Scientist: The target is a GGDEF domain-containing protein from Myxococcia.

Target sequence: MIDSKPDSVADSDPRRLRALLLRANELAAEHRLHSVVVGMSGFPGDRLFPEFVDYVGSALRIDDAIFRMTRERAVLLLTDVDLDSARAVMERVRGDFCDRFPTARDPAIGLGYFEVDPEFGEVALKQVLPGIFEASAQAH

Starting minibinder: MSKKEKEELRKRAYEELKEDYPEEAEALKNFSNKELEELIKYAKELFKKFGLEFENIDDFEVILSLFALFPDDAHEIIKKVKKSN

Predicted structure:
């Protein structure tokens, strides 16, 4: 008997990633809203990163979404924000996290951003992924 | 995966894809077990190339995710697999 898929610690169903991007595209096309996809990454074996993702999830608005790919990678959709606002939100959340968790004073959490702008039409994952997970793990 | 599981996989994939991807679904219905394994392998390689490493994903979900995330590549991979066999 094959078990049901929804029971997962990381909850890594790829259809949730598709749904996240579809939601971003729908918001842009149907409601003319800007949204930002945020890639969050930690180092392999980073025990702090799951705590950060939990903290982010607790701070989200009802229309935002978060999806865990692995223990060291997650994707966040911030709705109705532009790129500058998304960066500001994430830097505040990181600062708040560090304030609440003193052992986290120097988290090596990578943040990457891709704005879904209504003016630029529908976006595909191949356009989004290089901007949110590749390149730098530099924290800002 | 057993032969029975691969047969069920082809049937499930056909049913899920036939409405939006009729040509690809028909091709998948007729894949050999080797061709199915190659499709899944190429899909996983593509996911890894873009940094997508999902936990607890089975082969059915790999196929659905290939079409959901990379529909043009799904088409090209199916062509590539059939051409090689």
């Amino acid at each position: 008997m094959i078990d049901s898929k929804p029971d997962s610690v990381a909850d890594s169903d790829p259809r949730r990633l598709r749904a996240l991007l579809l939601r971003a595209n729908e918001l842009a096309a149907e409601h003319r809203l800007h949204s930002v996809v945020v890639g969050m990454s930690g180092f392999p074996g980073d025990r702090l990163f799951p705590e950060f993702v939990d903290y982010v999830g607790s701070a989200l608005r009802i229309d935002d979404a978060i999806f865990r790919m692995t223990r060291e990678r997650a994707v966040l959709l911030l709705t109705d924000v532009d790129l500058d606002s998304a960066r500001a939100v994430m830097e505040r959340v990181r600062g708040d996290f560090c304030d609440r968790f003193p052992t986290a004073r120097d988290p090596a959490i990578g943040l990457g951003y891709f704005e879904v702008d209504p003016e630029f039409g529908e976006v595909a994952l191949k356009q989004v992924l290089p901007g949110i997970f590749e390149a730098s793990a530099q924290a800002h | 995966m057993s032969k029975k599981e691969k047969e069920e996989l082809r049937k499930r994939a056909y049913e899920e894809l036939k409405e939006d991807y009729p040509e690809e679904a028909e091709a998948l219905k007729n894949f050999s077990n080797k061709e199915l394994e190659e499709l899944i392998k190429y899909a996983k390689e593509l996911f890894k190339k873009f940094g997508l490493e999902f936990e607890n994903i089975d082969d059915f979900e790999v196929i659905l995710s290939l079409f959901a995330l990379f529909p043009d590549d799904a088409h090209e991979i199916i062509k590539k697999v059939k051409k090689s066999n």

Colleague: All structures and binding outcomes here are predictions, with no experimental measurements behind them.

Scientist: Quick check on the binder edits Gly51→Glu/Phe54→Asn: gain, loss, or wash?

Colleague: A predicted loss. In the starting binder's loop, Gly51 makes a backbone hydrogen bond to target Arg73, and Phe54 rests against target Pro14 and Met69. The variant has no reliable placement. Losing either glycine's flexibility or the ring's nonpolar surface could be responsible.

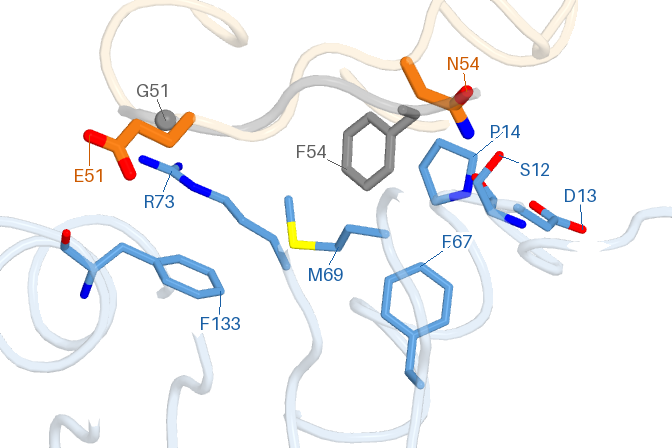
Gly51→Glu/Phe54→Asn is overlaid on the earlier pose near target Pro14, Met69 and Arg73, with old side chains gray, new ones orange and target residues blue. Each close-up shows one of several predicted models, with close polar atoms joined by dashes; the description keeps to bonds found in a majority of the models.

Scientist: Would Glu53→Lys/Phe54→Tyr strengthen the binder's grip?

Colleague: No, the predicted grip weakens. Binder Glu53 only grazes target Met69 and Thr70, while Phe54 makes a nonpolar contact. With no dependable new pose, I can't separate the charge reversal from the added hydroxyl.

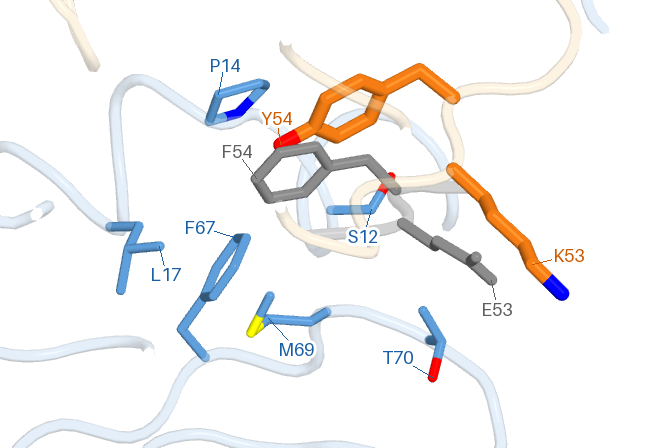
Glu53→Lys/Phe54→Tyr is shown near target Pro14, Met69 and Thr70.

Scientist: After Leu52→Trp, does the binder attach better?

Colleague: No, it is predicted to attach less well. Binder Leu52 nestles against target Met69 and Leu129. Tryptophan is also hydrophobic but may be too bulky there, though its placement is uncertain.

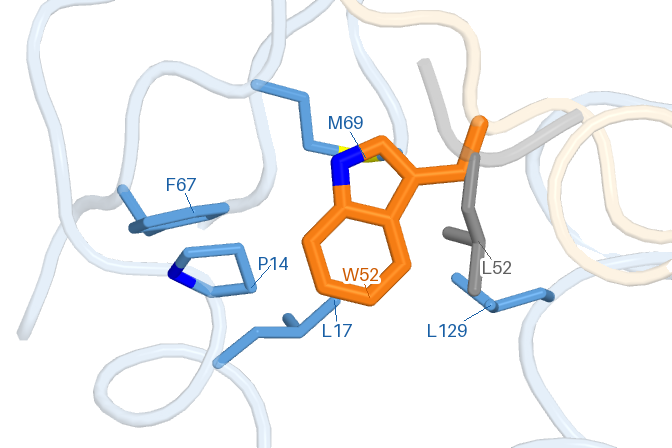
Leu52→Trp is shown near target Phe67, Met69 and Leu129.

Scientist: Is Leu52→Asp/Leu69→Met a gain, loss, or wash?

Colleague: A computed loss, with no trustworthy pose. Binder Leu69, on helix 4, ordinarily lies against target Pro14, Leu17, Arg18 and Leu125. Methionine may fit there less neatly, or aspartate's charge may be unwelcome in Leu52's greasy site.

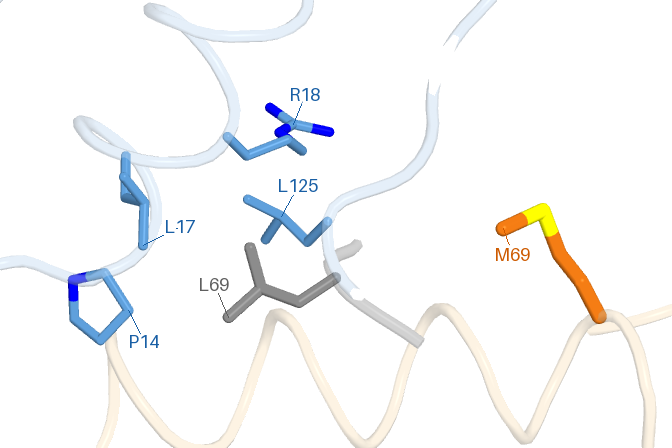
Leu69→Met is overlaid on the earlier pose near target Pro14, Leu17, Arg18 and Leu125.

Scientist: Would Asp73→Glu tighten the hold?

Colleague: No, predicted binding stays roughly where it was. Either acid reaches from binder helix 5 to form a salt bridge with target Lys126, so the extra length seems to matter little. Asp73 stays.

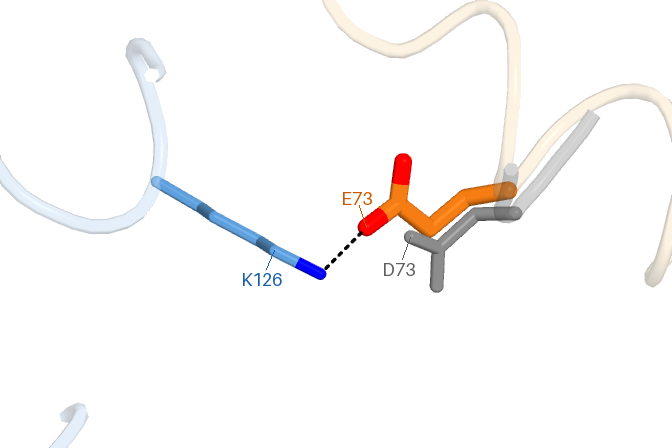
Asp73→Glu is shown beside target Lys126.

Scientist: Could you say whether Phe50→Gln improves attachment?

Colleague: It worsens predicted attachment. Phe50, on binder helix 3, leans against target Lys126 and Leu129. The variant can't be placed reliably, but a polar amide is probably a poor substitute for a ring against leucine and lysine's hydrocarbon stem.

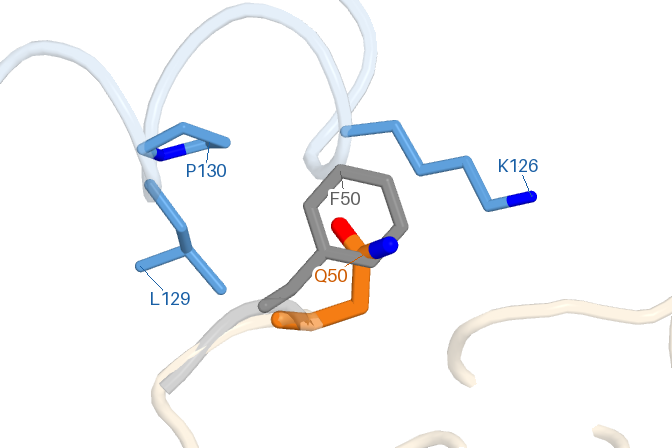
Phe50→Gln is shown near target Lys126, Leu129 and Pro130.

Scientist: Quick check on Ser65→Ile/His75→Phe: gain, loss, or wash?

Colleague: A predicted loss, with an uncertain pose. Binder Ser65 sits against target Pro14, while His75, on helix 5, has no consistent target contact. Isoleucine might crowd the proline, but an indirect effect of the phenylalanine is also possible.

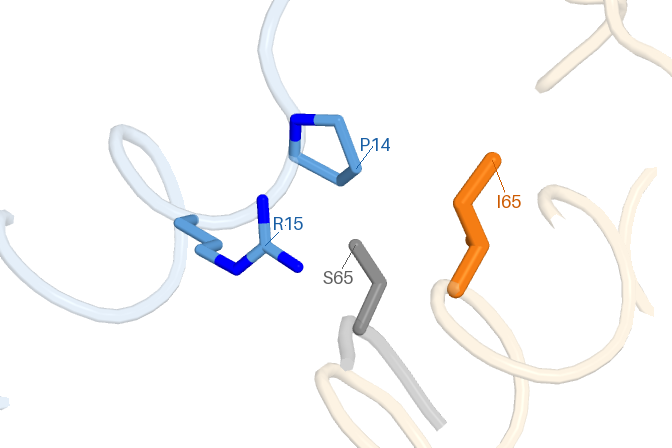
Ser65→Ile is shown beside target Pro14 and Arg15.

Scientist: Would Phe50→Lys/Phe54→Leu strengthen the grip?

Colleague: No, the modelled grip weakens, and no clear arrangement emerges. The binder gives up one ring against target Lys126 and Leu129 and another against Pro14 and Met69. The new lysine might also repel target Lys126, but neither edit can be singled out.

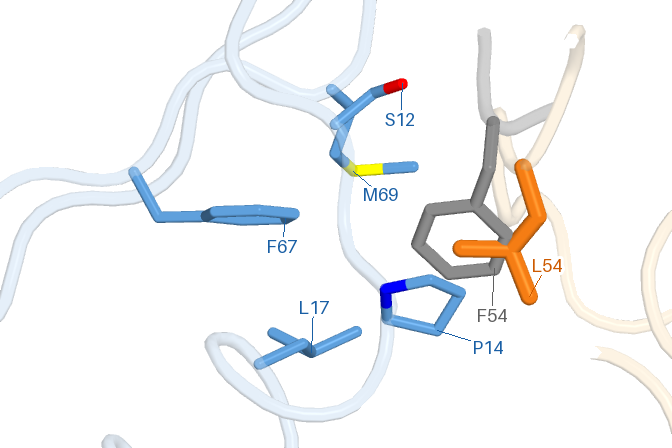
Phe54→Leu is overlaid on the earlier pose near target Pro14, Leu17 and Met69.

Scientist: With Asn56→Leu/Asp73→Gln, does it attach better?

Colleague: No, predicted attachment is poorer, so the start remains the running best. Binder loop residue Asn56 only brushes target Ser8, whereas Asp73 pairs with target Lys126. Neutral glutamine can't keep that salt bridge, a plausible cause, though the edits come together and the new contacts are unclear.

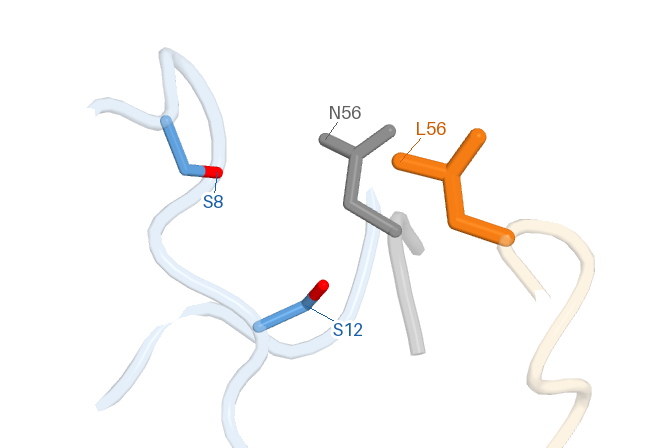
Asn56→Leu is overlaid on the earlier pose near target Ser8 and Ser12.

Scientist: And Asp20→Glu/Ala68→Phe: gain, loss, or wash?

Colleague: A large predicted gain, and both edits enter the running best. On binder helix 1, Asp20 has no stable target partner, but the longer Glu20 forms a salt bridge with target Arg18. On helix 4, Ala68 only skims that arginine, whereas Phe68 lies against target Pro14 and Arg15. The binder shifts, also bringing its Leu64 onto Pro14. Charge pairing and added nonpolar burial could both contribute.

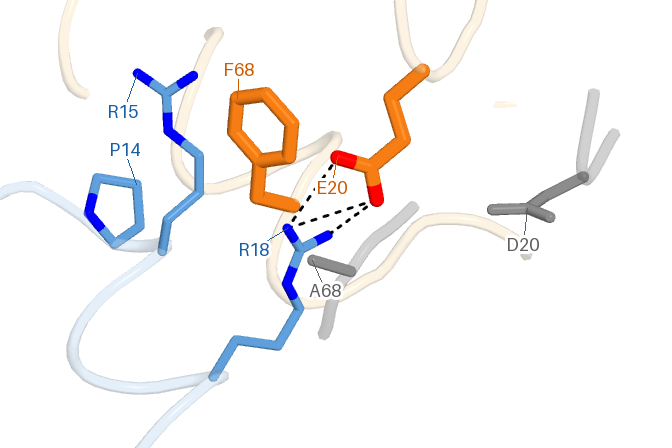
Asp20→Glu/Ala68→Phe is shown with target Pro14, Arg15 and Arg18.

Scientist: Would Phe54→Tyr/Phe68→Gly strengthen that design's grip?

Colleague: No, predicted binding is far weaker. Binder Phe54 now contacts target Met69 and Thr70, and tyrosine keeps only Thr70. Gly68 hardly reaches the surface its predecessor covers. Binder Pro71 meets target Arg18, but the Glu20 bridge and Leu64 contact disappear. Either edit could contribute.

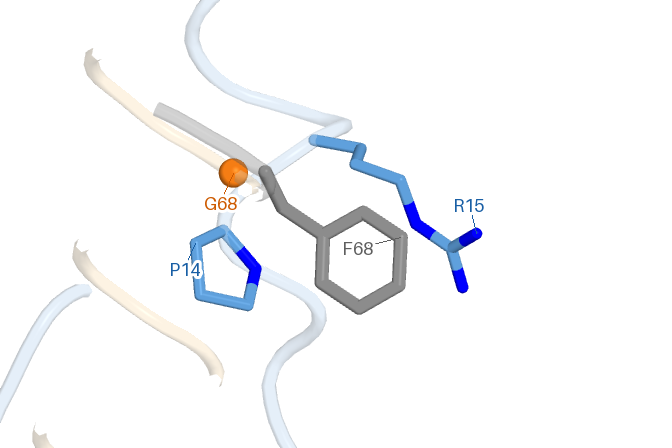
Phe68→Gly is shown near target Pro14 and Arg15, with the old binder overlaid on the new pose.

Scientist: Does Phe68→Gly alone make it attach better?

Colleague: No, it is expected to attach far less well. Glycine gives up the ring's hold on target Pro14 and Arg15 and only grazes Arg18. The binder moves, losing its Glu16 salt bridge to Arg15 and its Leu64 contact with Pro14. This suggests Phe68 anchors the arrangement, although glycine may also loosen the helix.

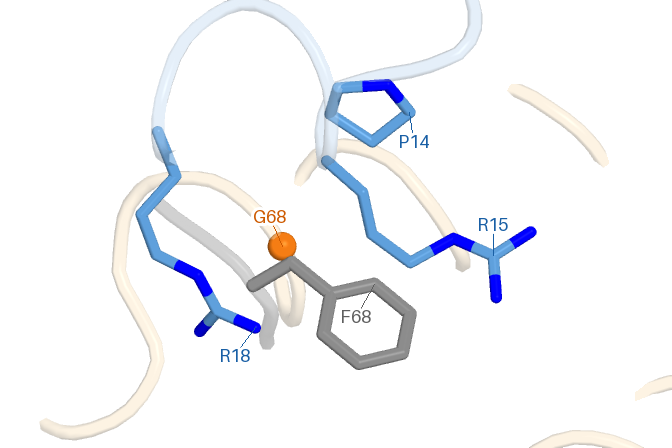
Phe68→Gly is shown with target Pro14, Arg15 and Arg18.

Scientist: Is Phe50→Lys/Phe68→Ile a gain, loss, or wash?

Colleague: A large computed loss, without a credible pose. In the running best, Phe50 meets target Lys126 and Pro130, where positive charge seems ill suited. Isoleucine may also cover target Pro14 and Arg15 less well than a flat ring.

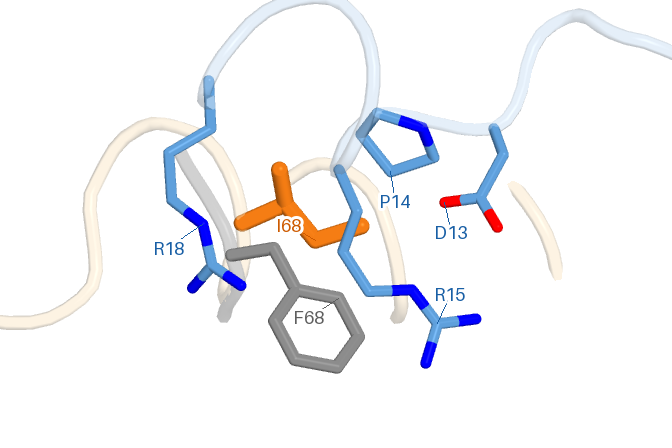
Phe68→Ile is overlaid on the earlier pose near target Pro14, Arg15 and Arg18.

Scientist: Would Phe70→Leu strengthen the hold?

Colleague: Yes, predicted binding strengthens, and Leu70 joins the running best. Both versions of this loop residue rest against target Lys126. Elsewhere, binder Leu52 trades target Leu129 for Arg73, and binder Ile57 reaches target Thr70. The smaller side chain may let the binder settle differently, but its own contact doesn't explain the gain.

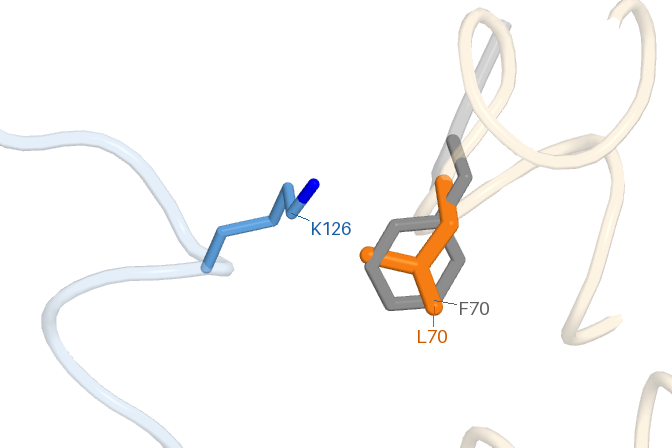
Phe70→Leu is shown beside target Lys126.

Scientist: After Glu61→Phe, does it attach better than before?

Colleague: No, modelled attachment is far worse, and the placement becomes uncertain. Glu61, on binder helix 4, hydrogen-bonds to target Ser12. A phenyl ring can't replace that bond, so this site probably prefers a polar partner.

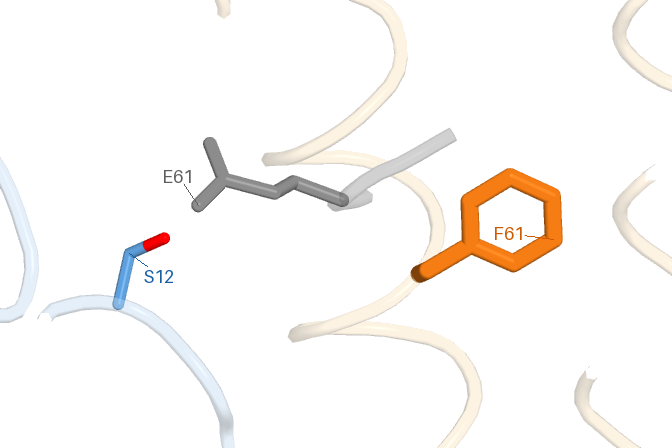
Glu61→Phe is overlaid on the earlier pose beside target Ser12.

Scientist: Quick check on Leu52→Ile/Phe68→Ala: gain, loss, or wash?

Colleague: A large predicted loss. Binder Leu52 touches target Met69, Arg73 and Phe133, whereas isoleucine meets Leu129. Ala68 keeps target Pro14 but loses Arg15. Binder Glu53 gains a salt bridge to Arg73, yet binder Phe54 and Ile57 leave target Thr70. Removing the ring is a likely cause, though the differently branched isoleucine may share responsibility.

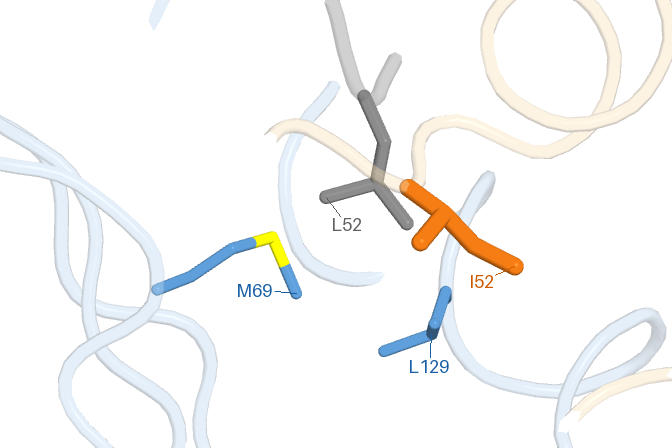
Leu52→Ile is shown near target Met69 and Leu129, with the old binder overlaid on the new pose.

Scientist: Would Leu64→Trp strengthen the grip?

Colleague: No, the computed grip weakens sharply. Binder Leu64 sits against target Pro14, which tryptophan only brushes. The pose changes, and despite some new loop contacts, binder Phe50 loses target Leu129 and Pro130, and binder Leu52 loses target Arg73. The bulky ring may push the binder out of position.

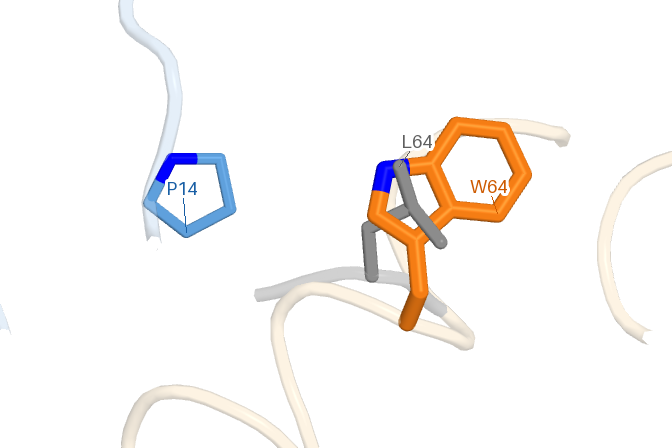
Leu64→Trp is shown beside target Pro14, with the old binder overlaid on the new pose.

Scientist: Could you say whether Phe68→Asp improves attachment?

Colleague: It makes predicted attachment far worse. Aspartate exchanges the ring's contacts with target Pro14 and Arg15 for a salt bridge to Arg18. The binder repositions, gaining some loop contacts but losing its Glu16 and Glu20 bridges. Charge pairing here apparently can't replace broad nonpolar contact.

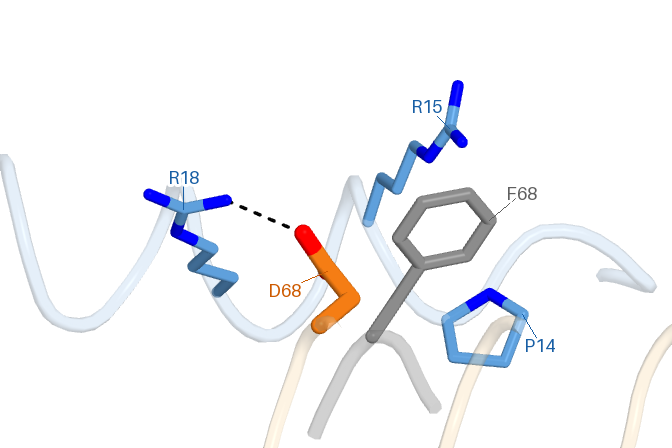
Phe68→Asp is shown with target Pro14, Arg15 and Arg18.

Scientist: Which design is best overall?

Colleague: The one carrying Asp20→Glu/Ala68→Phe/Phe70→Leu. It is predicted to bind far better than the start, with a confidently modelled interface.

Its sequence: MSKKEKEELRKRAYEELKEEYPEEAEALKNFSNKELEELIKYAKELFKKFGLEFENIDDFEVILSLFFLLPDDAHEIIKKVKKSN

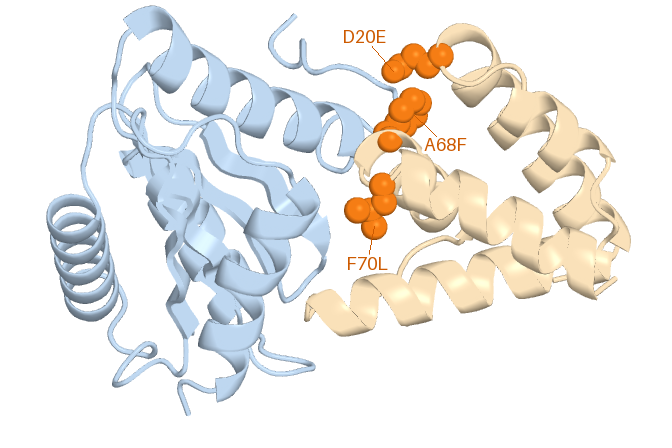
The whole final complex shows the target in pale blue, the binder in pale orange, and side chains that differ from the start as orange spheres.

Scientist: What does this target want from a binder?

Colleague: The predictions favor well-fitted nonpolar cover around target Pro14. Binder Phe68 has the clearest support, flanked by Leu64, a small Ser65, and Leu69, which also reaches target Leu17 and Leu125. They favor a second hydrophobic group too: binder Phe50 against target Leu129 and Pro130, Leu52 against target Met69, Arg73 and Phe133, and Phe54 and Ile57 against target Thr70. At binder position 70, leucine does better than phenylalanine.

Around these, the favored design pairs binder acids with target bases: Glu16 with Arg15, Glu20 with Arg18, and Asp73 with Lys126, where glutamate does about as well. Glu20's separate contribution is untested. Binder Glu61 hydrogen-bonds to target Ser12, and Gly51's backbone to target Arg73.

The predictions argue against glycine or aspartate at binder position 68, tryptophan at 52 or 64, a polar residue at 50, and phenylalanine at 61. Replacing Phe54 also looks risky, although those edits always come paired with another.